# A nanobody interface on an ArsR family regulator

The binder covers a surface formed by two helices and an intervening loop of an ArsR family DNA-binding transcriptional regulator from Actinomadura. It is a nanobody of 116 residues, numbered sequentially rather than by an antibody scheme. All structures and outcomes are computed rather than measured, and real binding may differ.

Target sequence: MGEPVTSQPMPAEGPVGGAATTPAGEGCEGTPAASLGAGAHEFLKALASEQRQQMLELFAGGMELSVGAVAERLGVGQSNASQQLALLRRGGLLTSRRDGKQVLYRIDSAAIDRSLTELREYLRTCCPPAD

Starting design: EVKLVESGGGLVQPGGSLRLSCAASGSKYIILIMGWYRQTPGKQRDLVADITYSGIPNYGDSVKGRFTISRDNTKNTVYLQMNSLKPEDTAVYYCYGIDSRSNHYWGQGTQVTVSS

Predicted starting complex, target first:
């Protein structure tokens, strides 16, 4: 049943002493323990929308925008814009701050970097890159 | 080095039209936002229009309904169609861009003069 995949060296740099063992190996097998953490999961969900991807473009260059500004720019209702921005914030793509009576959103670069790192580590642990 | 090169400026009568173009060259990264600001002597640069990579435009209040911005991503070029021009539109128009690494770029500017 199923061929095992040989154990692959992690992306370690340089030649290391060779394994003197048989060609036995391991593959990336589906296991519940390899599921994403909640943060990376929310990141993927937030990013998986064309509308939210278009919305993210508005924040280029460190732009801070209110819900109303986003709604106007995209030609959508304020309730829709608010919901989409909340999804992006929950997913760690945006952060917000209060400015007087309004809330301003901006890209959360640090949270994005953490999510990308988590995803990379998850994928490399489950399915290591080929040599 | 990234260069933004404007063209299409000039002299036009009130009520006339001009089409500005700005081509970006030398960029290693996607230019997410492209557009124009304008400046008259002694004043700050004001946003005229900009447009996202996916095509979502934004306009300054004084040009809404008269100007149309568009872009061609295969040519890294942004266009500004200026209709119903007024003497108060007279200014140097600067192309502007922001790439995916948050670098900001400006063109050399092109003069637009609206005068009878």
């Amino acid at each position: 049943m199923g061929e095992p995949v040989t154990s692959q060296p992690m992306p370690a740099e340089g030649p290391v002493g060779g394994a003197a063992t048989t060609p036995a190996g391991e593959g990336c097998e589906g296991t519940p323990a390899a599921s994403l953490g909640a943060g990376a999961h929310e990141f993927l969900k937030a990013l998986a929308s064309e509308q939210r991807q278009q919305m993210l473009e508005l924040f280029a260059g460190g732009m801070e925008l209110s819900v109303g500004a986003v709604a106007e720019r995209l030609g959508v209702g304020q309730s829709n814009a608010s919901q989409q921005l909340a999804l992006l914030r929950r997913g760690g793509l945006l952060t917000s701050r209060r400015d007087g009576k309004q809330v301003l959103y901006r890209i959360d670069s640090a949270a994005i970097d953490r999510s990308l790192t988590e995803l990379r580590e998850y994928l490399r642990t489950c399915c290591p890159p080929a040599d | 080095e990234v260069k933004l090169v404007e063209s299409g400026g000039g002299l036009v009568q009130p009520g006339g039209s001009l089409r500005l173009s700005c081509a970006a060259s030398g960029s290693k990264y996607i230019i997410l936002i492209m557009g124009w600001y304008r400046q008259t002597p002694g004043k700050q640069r004001d946003l005229v229009a900009d447009i996202t990579y996916s095509g979502i435009p934004n306009y300054g209040d004084s040009v809404k309904g008269r100007f149309t911005i568009s872009r061609d991503n295969t040519k890294n070029t942004v266009y500004l169609q200026m209709n119903s021009l007024k003497p108060e539109d007279t200014a140097v128009y600067y192309c502007y861009g922001i790439d995916s690494r948050s670098n900001h770029y400006w063109g050399q500017g092109t003069q637009v003069t609206v005068s009878s």

At the start, binder L32 and I33 in CDR1 and I98 in CDR3 rest against target A60, with binder S102 against target G61. CDR2 faces the helices, meeting target E57, R73 and L74. Every swap is made in the binder and compared with the working design, the best so far.

## CDR2 and the target helices

Predicted engagement of the target by the I56L, P57N, N58G variant intensifies greatly. Binder I56 touches target L74 and makes a backbone hydrogen bond to R73. The leucine gives up that bond but lies against target Q54, L58 and L74. Glycine sheds most of the asparagine's contact with target R73, while binder position 57 remains peripheral. Binder T52 and S54 also gain packing against target L58 and Q54, respectively. Leucine branches farther from the backbone than isoleucine and may fit this partly nonpolar patch better, although no swap is isolated. All three enter the working design.

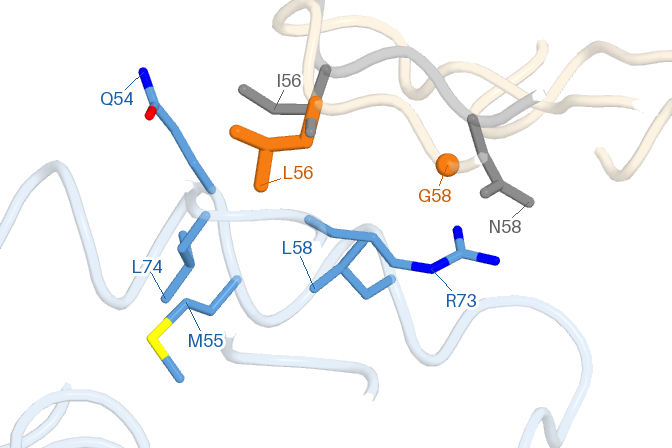
Binder swaps I56L and N58G, with old side chains in gray, new ones in orange, and target Q54, M55, L58, R73 and L74 in blue. The close-ups each come from a single predicted structure, whose polar contacts are dashed; the description keeps to bonds found in a majority of the models.

If S54N is made, binding of this working design is predicted to be severely compromised. Binder S54 touches target Q54 and hydrogen-bonds to E57 through both side chain and backbone. The variant has no reliable placement on the target. Asparagine can also donate hydrogen bonds, so the contacts leave the loss unexplained, and the swap is set aside.

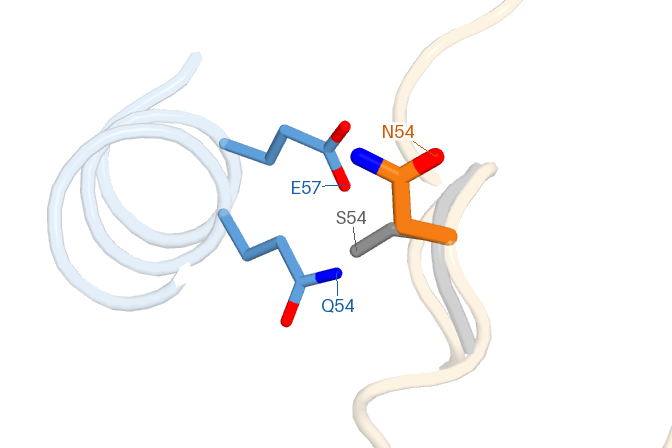
S54N beside target Q54 and E57, overlaid on the working design's pose.

The D50W variant's predicted affinity decreases sharply. Binder D50 forms a salt bridge with target R73, whereas the variant finds no convincing pose. Tryptophan removes the negative charge and adds a bulky ring, and either could be responsible.

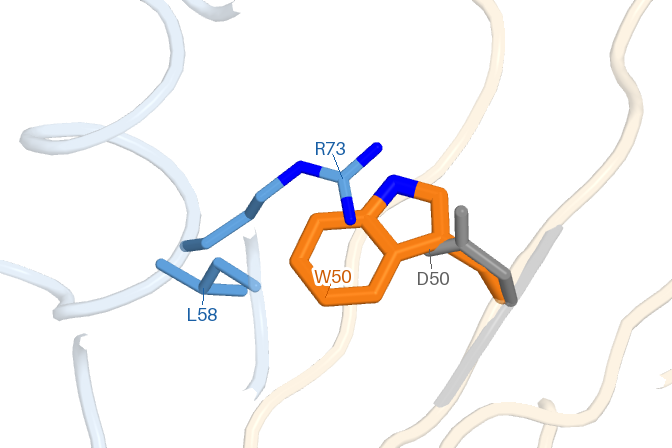
D50W beside target L58 and R73, overlaid on the working design's pose.

If Y53M, S54L and S102T are engineered into the binder, the target is expected to find it a much looser partner. The hydrogen bonds from binder Y53 and S54 to target E57 disappear, and the nanobody sits differently. Its M53 has no stable partner, L54 grazes target I112, and T102 brushes target E29 and L44 instead of G61. Losing the serine hydroxyl may help release CDR2, but the three effects cannot be separated.

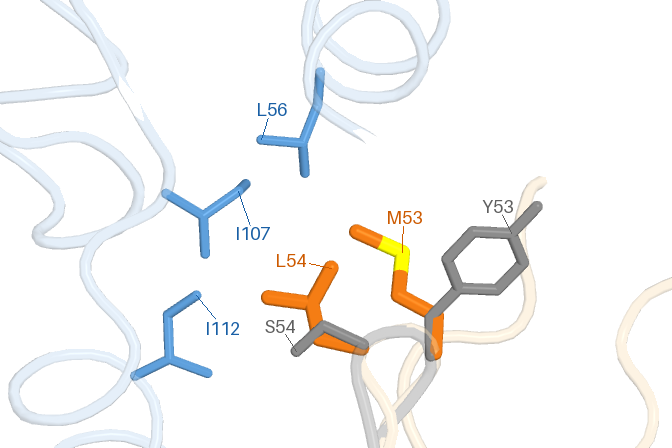
S54L and Y53M near target L56, I107 and I112, with the old binder overlaid on the new pose.

Modelled engagement by the S54Y variant wanes steeply. No dependable pose replaces the one in which serine bonds to target E57. Tyrosine keeps a hydroxyl but carries it beyond a large ring, probably too far out to make the same bond.

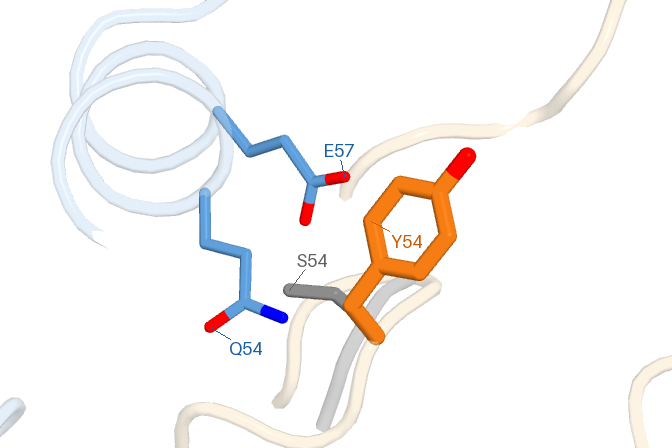
S54Y beside target Q54 and E57, overlaid on the working design's pose.

If D50E, Y53H and S54T are made, binding is expected to be badly compromised. The original residues hold target R73 and E57, while the variant cannot be placed with confidence. Keeping an acid at binder position 50 and a hydroxyl at 54 is apparently insufficient in this combination.

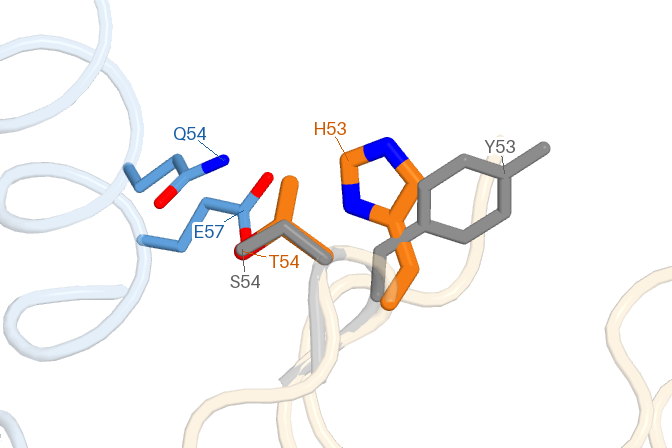
S54T and Y53H beside target Q54 and E57, overlaid on the working design's pose.

## Around target R73, L58 and A60

The D50N variant's computed affinity decreases greatly. Asparagine is close to aspartate in size but cannot form the salt bridge with target R73, and no reliable pose emerges. This suggests that the charge itself matters, and the working design keeps D50.

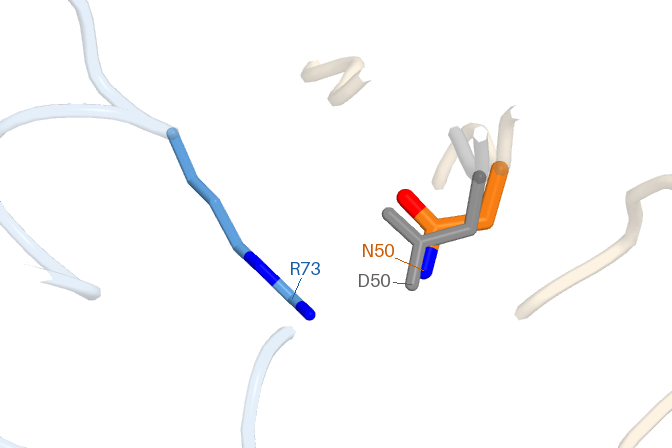
D50N beside target R73.

With I33V, D50E and S102A engineered in, the target is predicted to find the binder a looser partner. Binder I33 packs against target A60, whereas the shorter valine only skims A60 and E57. Binder E50 retains the salt bridge and adds packing with target R73, and A102, like the serine, hardly reaches target G61. Thinner nonpolar contact or the longer acid could account for the decline.

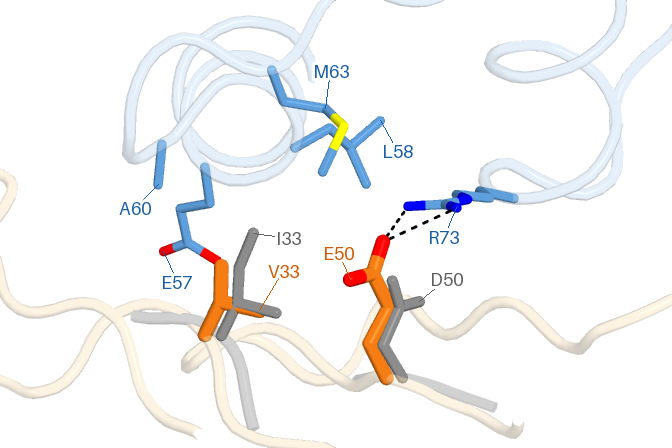
I33V and D50E among target E57, L58, A60, M63 and R73.

Predicted engagement by the T52K variant wanes drastically. Binder T52 lies against target E57 and L58 and hydrogen-bonds to the glutamate. Lysine could in principle pair with that acid, yet the variant has no credible pose, perhaps because the site cannot accommodate a long side chain.

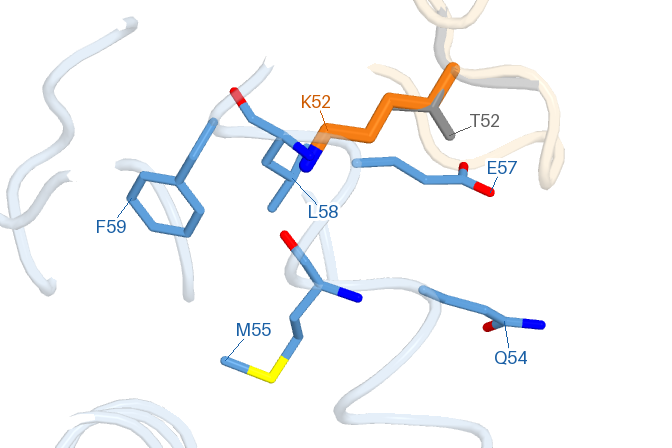
T52K among target Q54, M55, E57, L58 and F59, overlaid on the working design's pose.

If I33T, D50R and I98L are made, binding is predicted to suffer heavily. In the working design, I33 touches target A60, I98 covers target A60, G61 and M63, and D50 pairs with target R73. The variant's placement is uncertain. Repulsion between two arginines is plausible, though altered packing on the target loop may contribute.

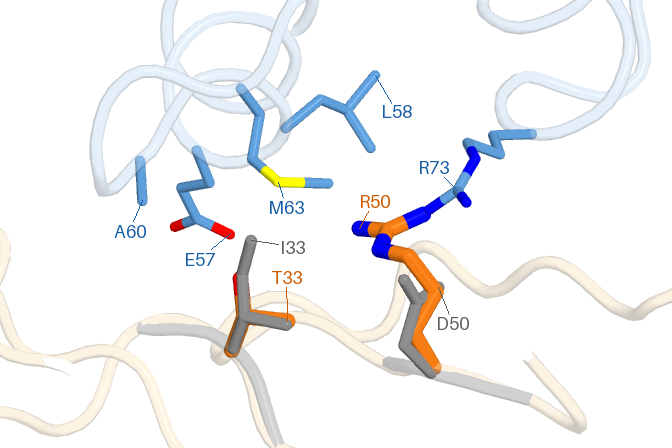
D50R and I33T near target E57, L58, A60, M63 and R73, overlaid on the working design's pose.

## Around target E57 and the adjoining loop

The T52F variant's modelled affinity decreases steeply. Threonine fits against target E57 and L58, but phenylalanine yields no trustworthy pose. As with lysine, crowding is a reasonable inference.

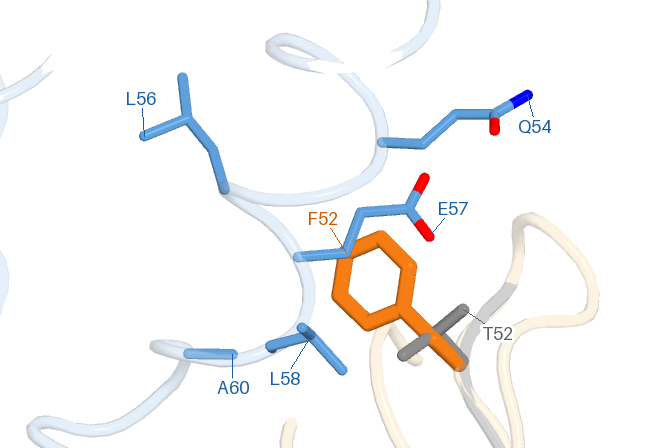
T52F among target Q54, L56, E57, L58 and A60, overlaid on the working design's pose.

If T52L, Y53F and S102E are introduced, the target is expected to find the binder a far looser partner. Binder T52 and Y53 both hydrogen-bond to target E57, and S102 grazes target G61, but the variant settles in no clear orientation. A larger residue at binder position 52 again fits the crowding explanation, although the other swaps may share the blame.

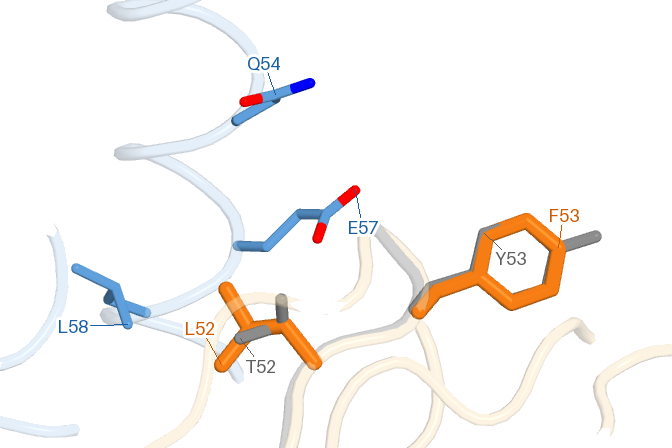
T52L and Y53F beside target Q54, E57 and L58, overlaid on the working design's pose.

Computed engagement by the S54R variant wanes greatly. Arginine packs against target Q54 and E57 and forms a salt bridge with the latter. However, the serine's hydrogen bonds are gone, and binder T52 loses its bond and packing with E57. The new charge pair apparently fails to compensate for what it displaces.

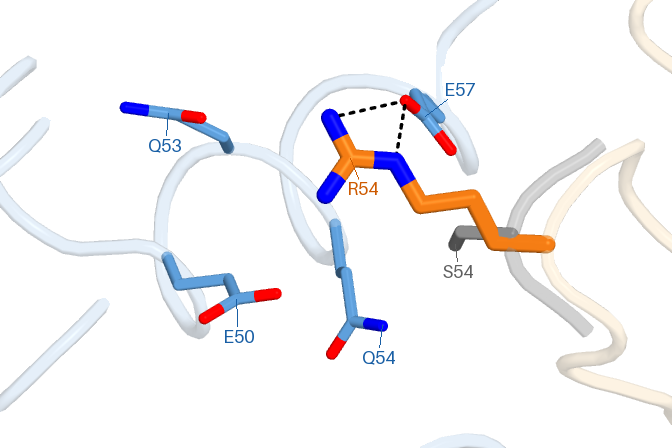
S54R beside target E50, Q53, Q54 and E57.

If Y53L, S54A and S102N are made, predicted binding is severely compromised. The working design's hydrogen bonds to target E57 and faint contact with G61 give way to an unresolved pose. Alanine lacks the serine hydroxyl, which is one possible cause among the three changes. None is kept.

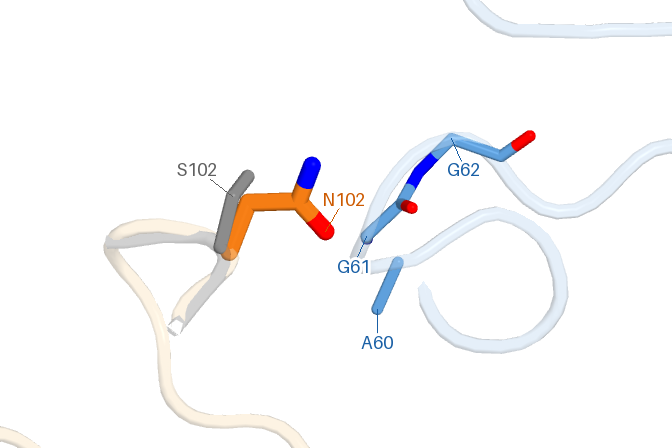
S102N beside target A60, G61 and G62, overlaid on the working design's pose.

The Y53R variant's predicted affinity increases. Binder Y53 makes a backbone hydrogen bond to target E57, whereas arginine forms a salt bridge with it. Unlike position 54, this binder position seems to let arginine reach the acid without disturbing neighboring contacts. Y53R joins the working design.

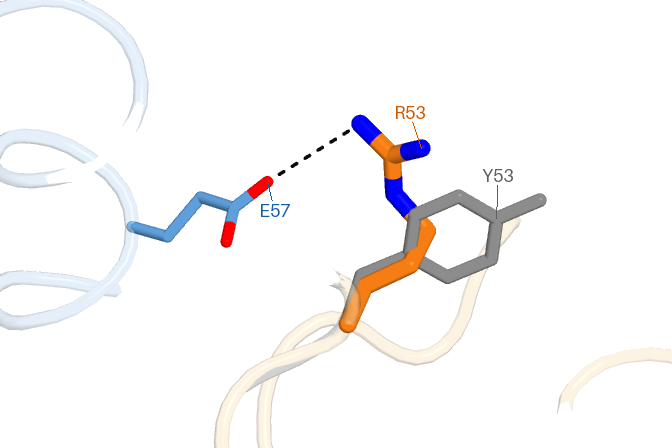
Y53R beside target E57.

If K28L, S54N and S102G are engineered into this binder, the target is predicted to find it a tighter partner. Binder position 28 has no stable target contact before or after, and G102 still only grazes target G61. Binder N54 keeps the packing against target Q54 and a hydrogen bond to E57, but loses the backbone bond. Binder Y59 gains a backbone hydrogen bond to target E72, while binder I33 loses its packing with target A60 and binder T52 releases target E57.

These contacts do not clearly explain the gain. S54N alone is strongly unfavorable in the design carrying Y53, so its effect appears to depend on R53 or the accompanying swaps. All three are carried forward.

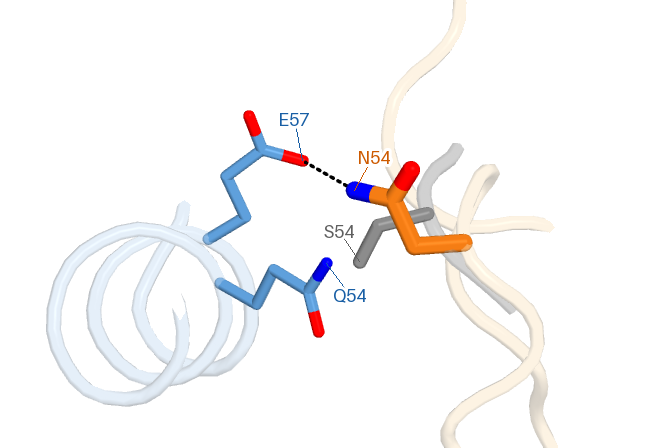
S54N beside target Q54 and E57.

## The whole interface

The best design overall carries K28L, Y53R, S54N, I56L, P57N, N58G and S102G. It has a confidently modelled interface and is predicted to bind far better than the starting design.

Final design: EVKLVESGGGLVQPGGSLRLSCAASGSLYIILIMGWYRQTPGKQRDLVADITRNGLNGYGDSVKGRFTISRDNTKNTVYLQMNSLKPEDTAVYYCYGIDSRGNHYWGQGTQVTVSS

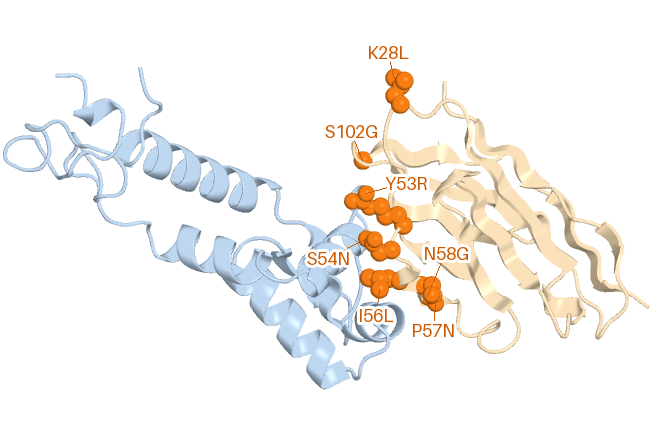
The final complex, with the target in pale blue, the binder in pale orange and side chains that differ from the start as orange spheres.

The predictions favor a binder whose CDR2 pairs with the target's charges: aspartate at position 50 opposite target R73, and arginine at 53 opposite target E57. They favor a compact threonine at binder position 52 against target L58, and a small hydrogen-bond donor at 54, either serine or, in the final context, asparagine. Binder L56, tested only together with N57 and G58, spreads across target Q54, L58, R73 and L74.

Around this core, nonpolar binder residues L32, I33 and I98 cover target L58, A60 and M63. Binder H104 hydrogen-bonds to the backbone of target G61, and binder Y59 and framework K64 engage target E72, although no swap tests these three residues. The predictions argue against removing the negative charge at binder position 50, enlarging position 52, or placing a long or aromatic side chain at 54, even one that adds a salt bridge.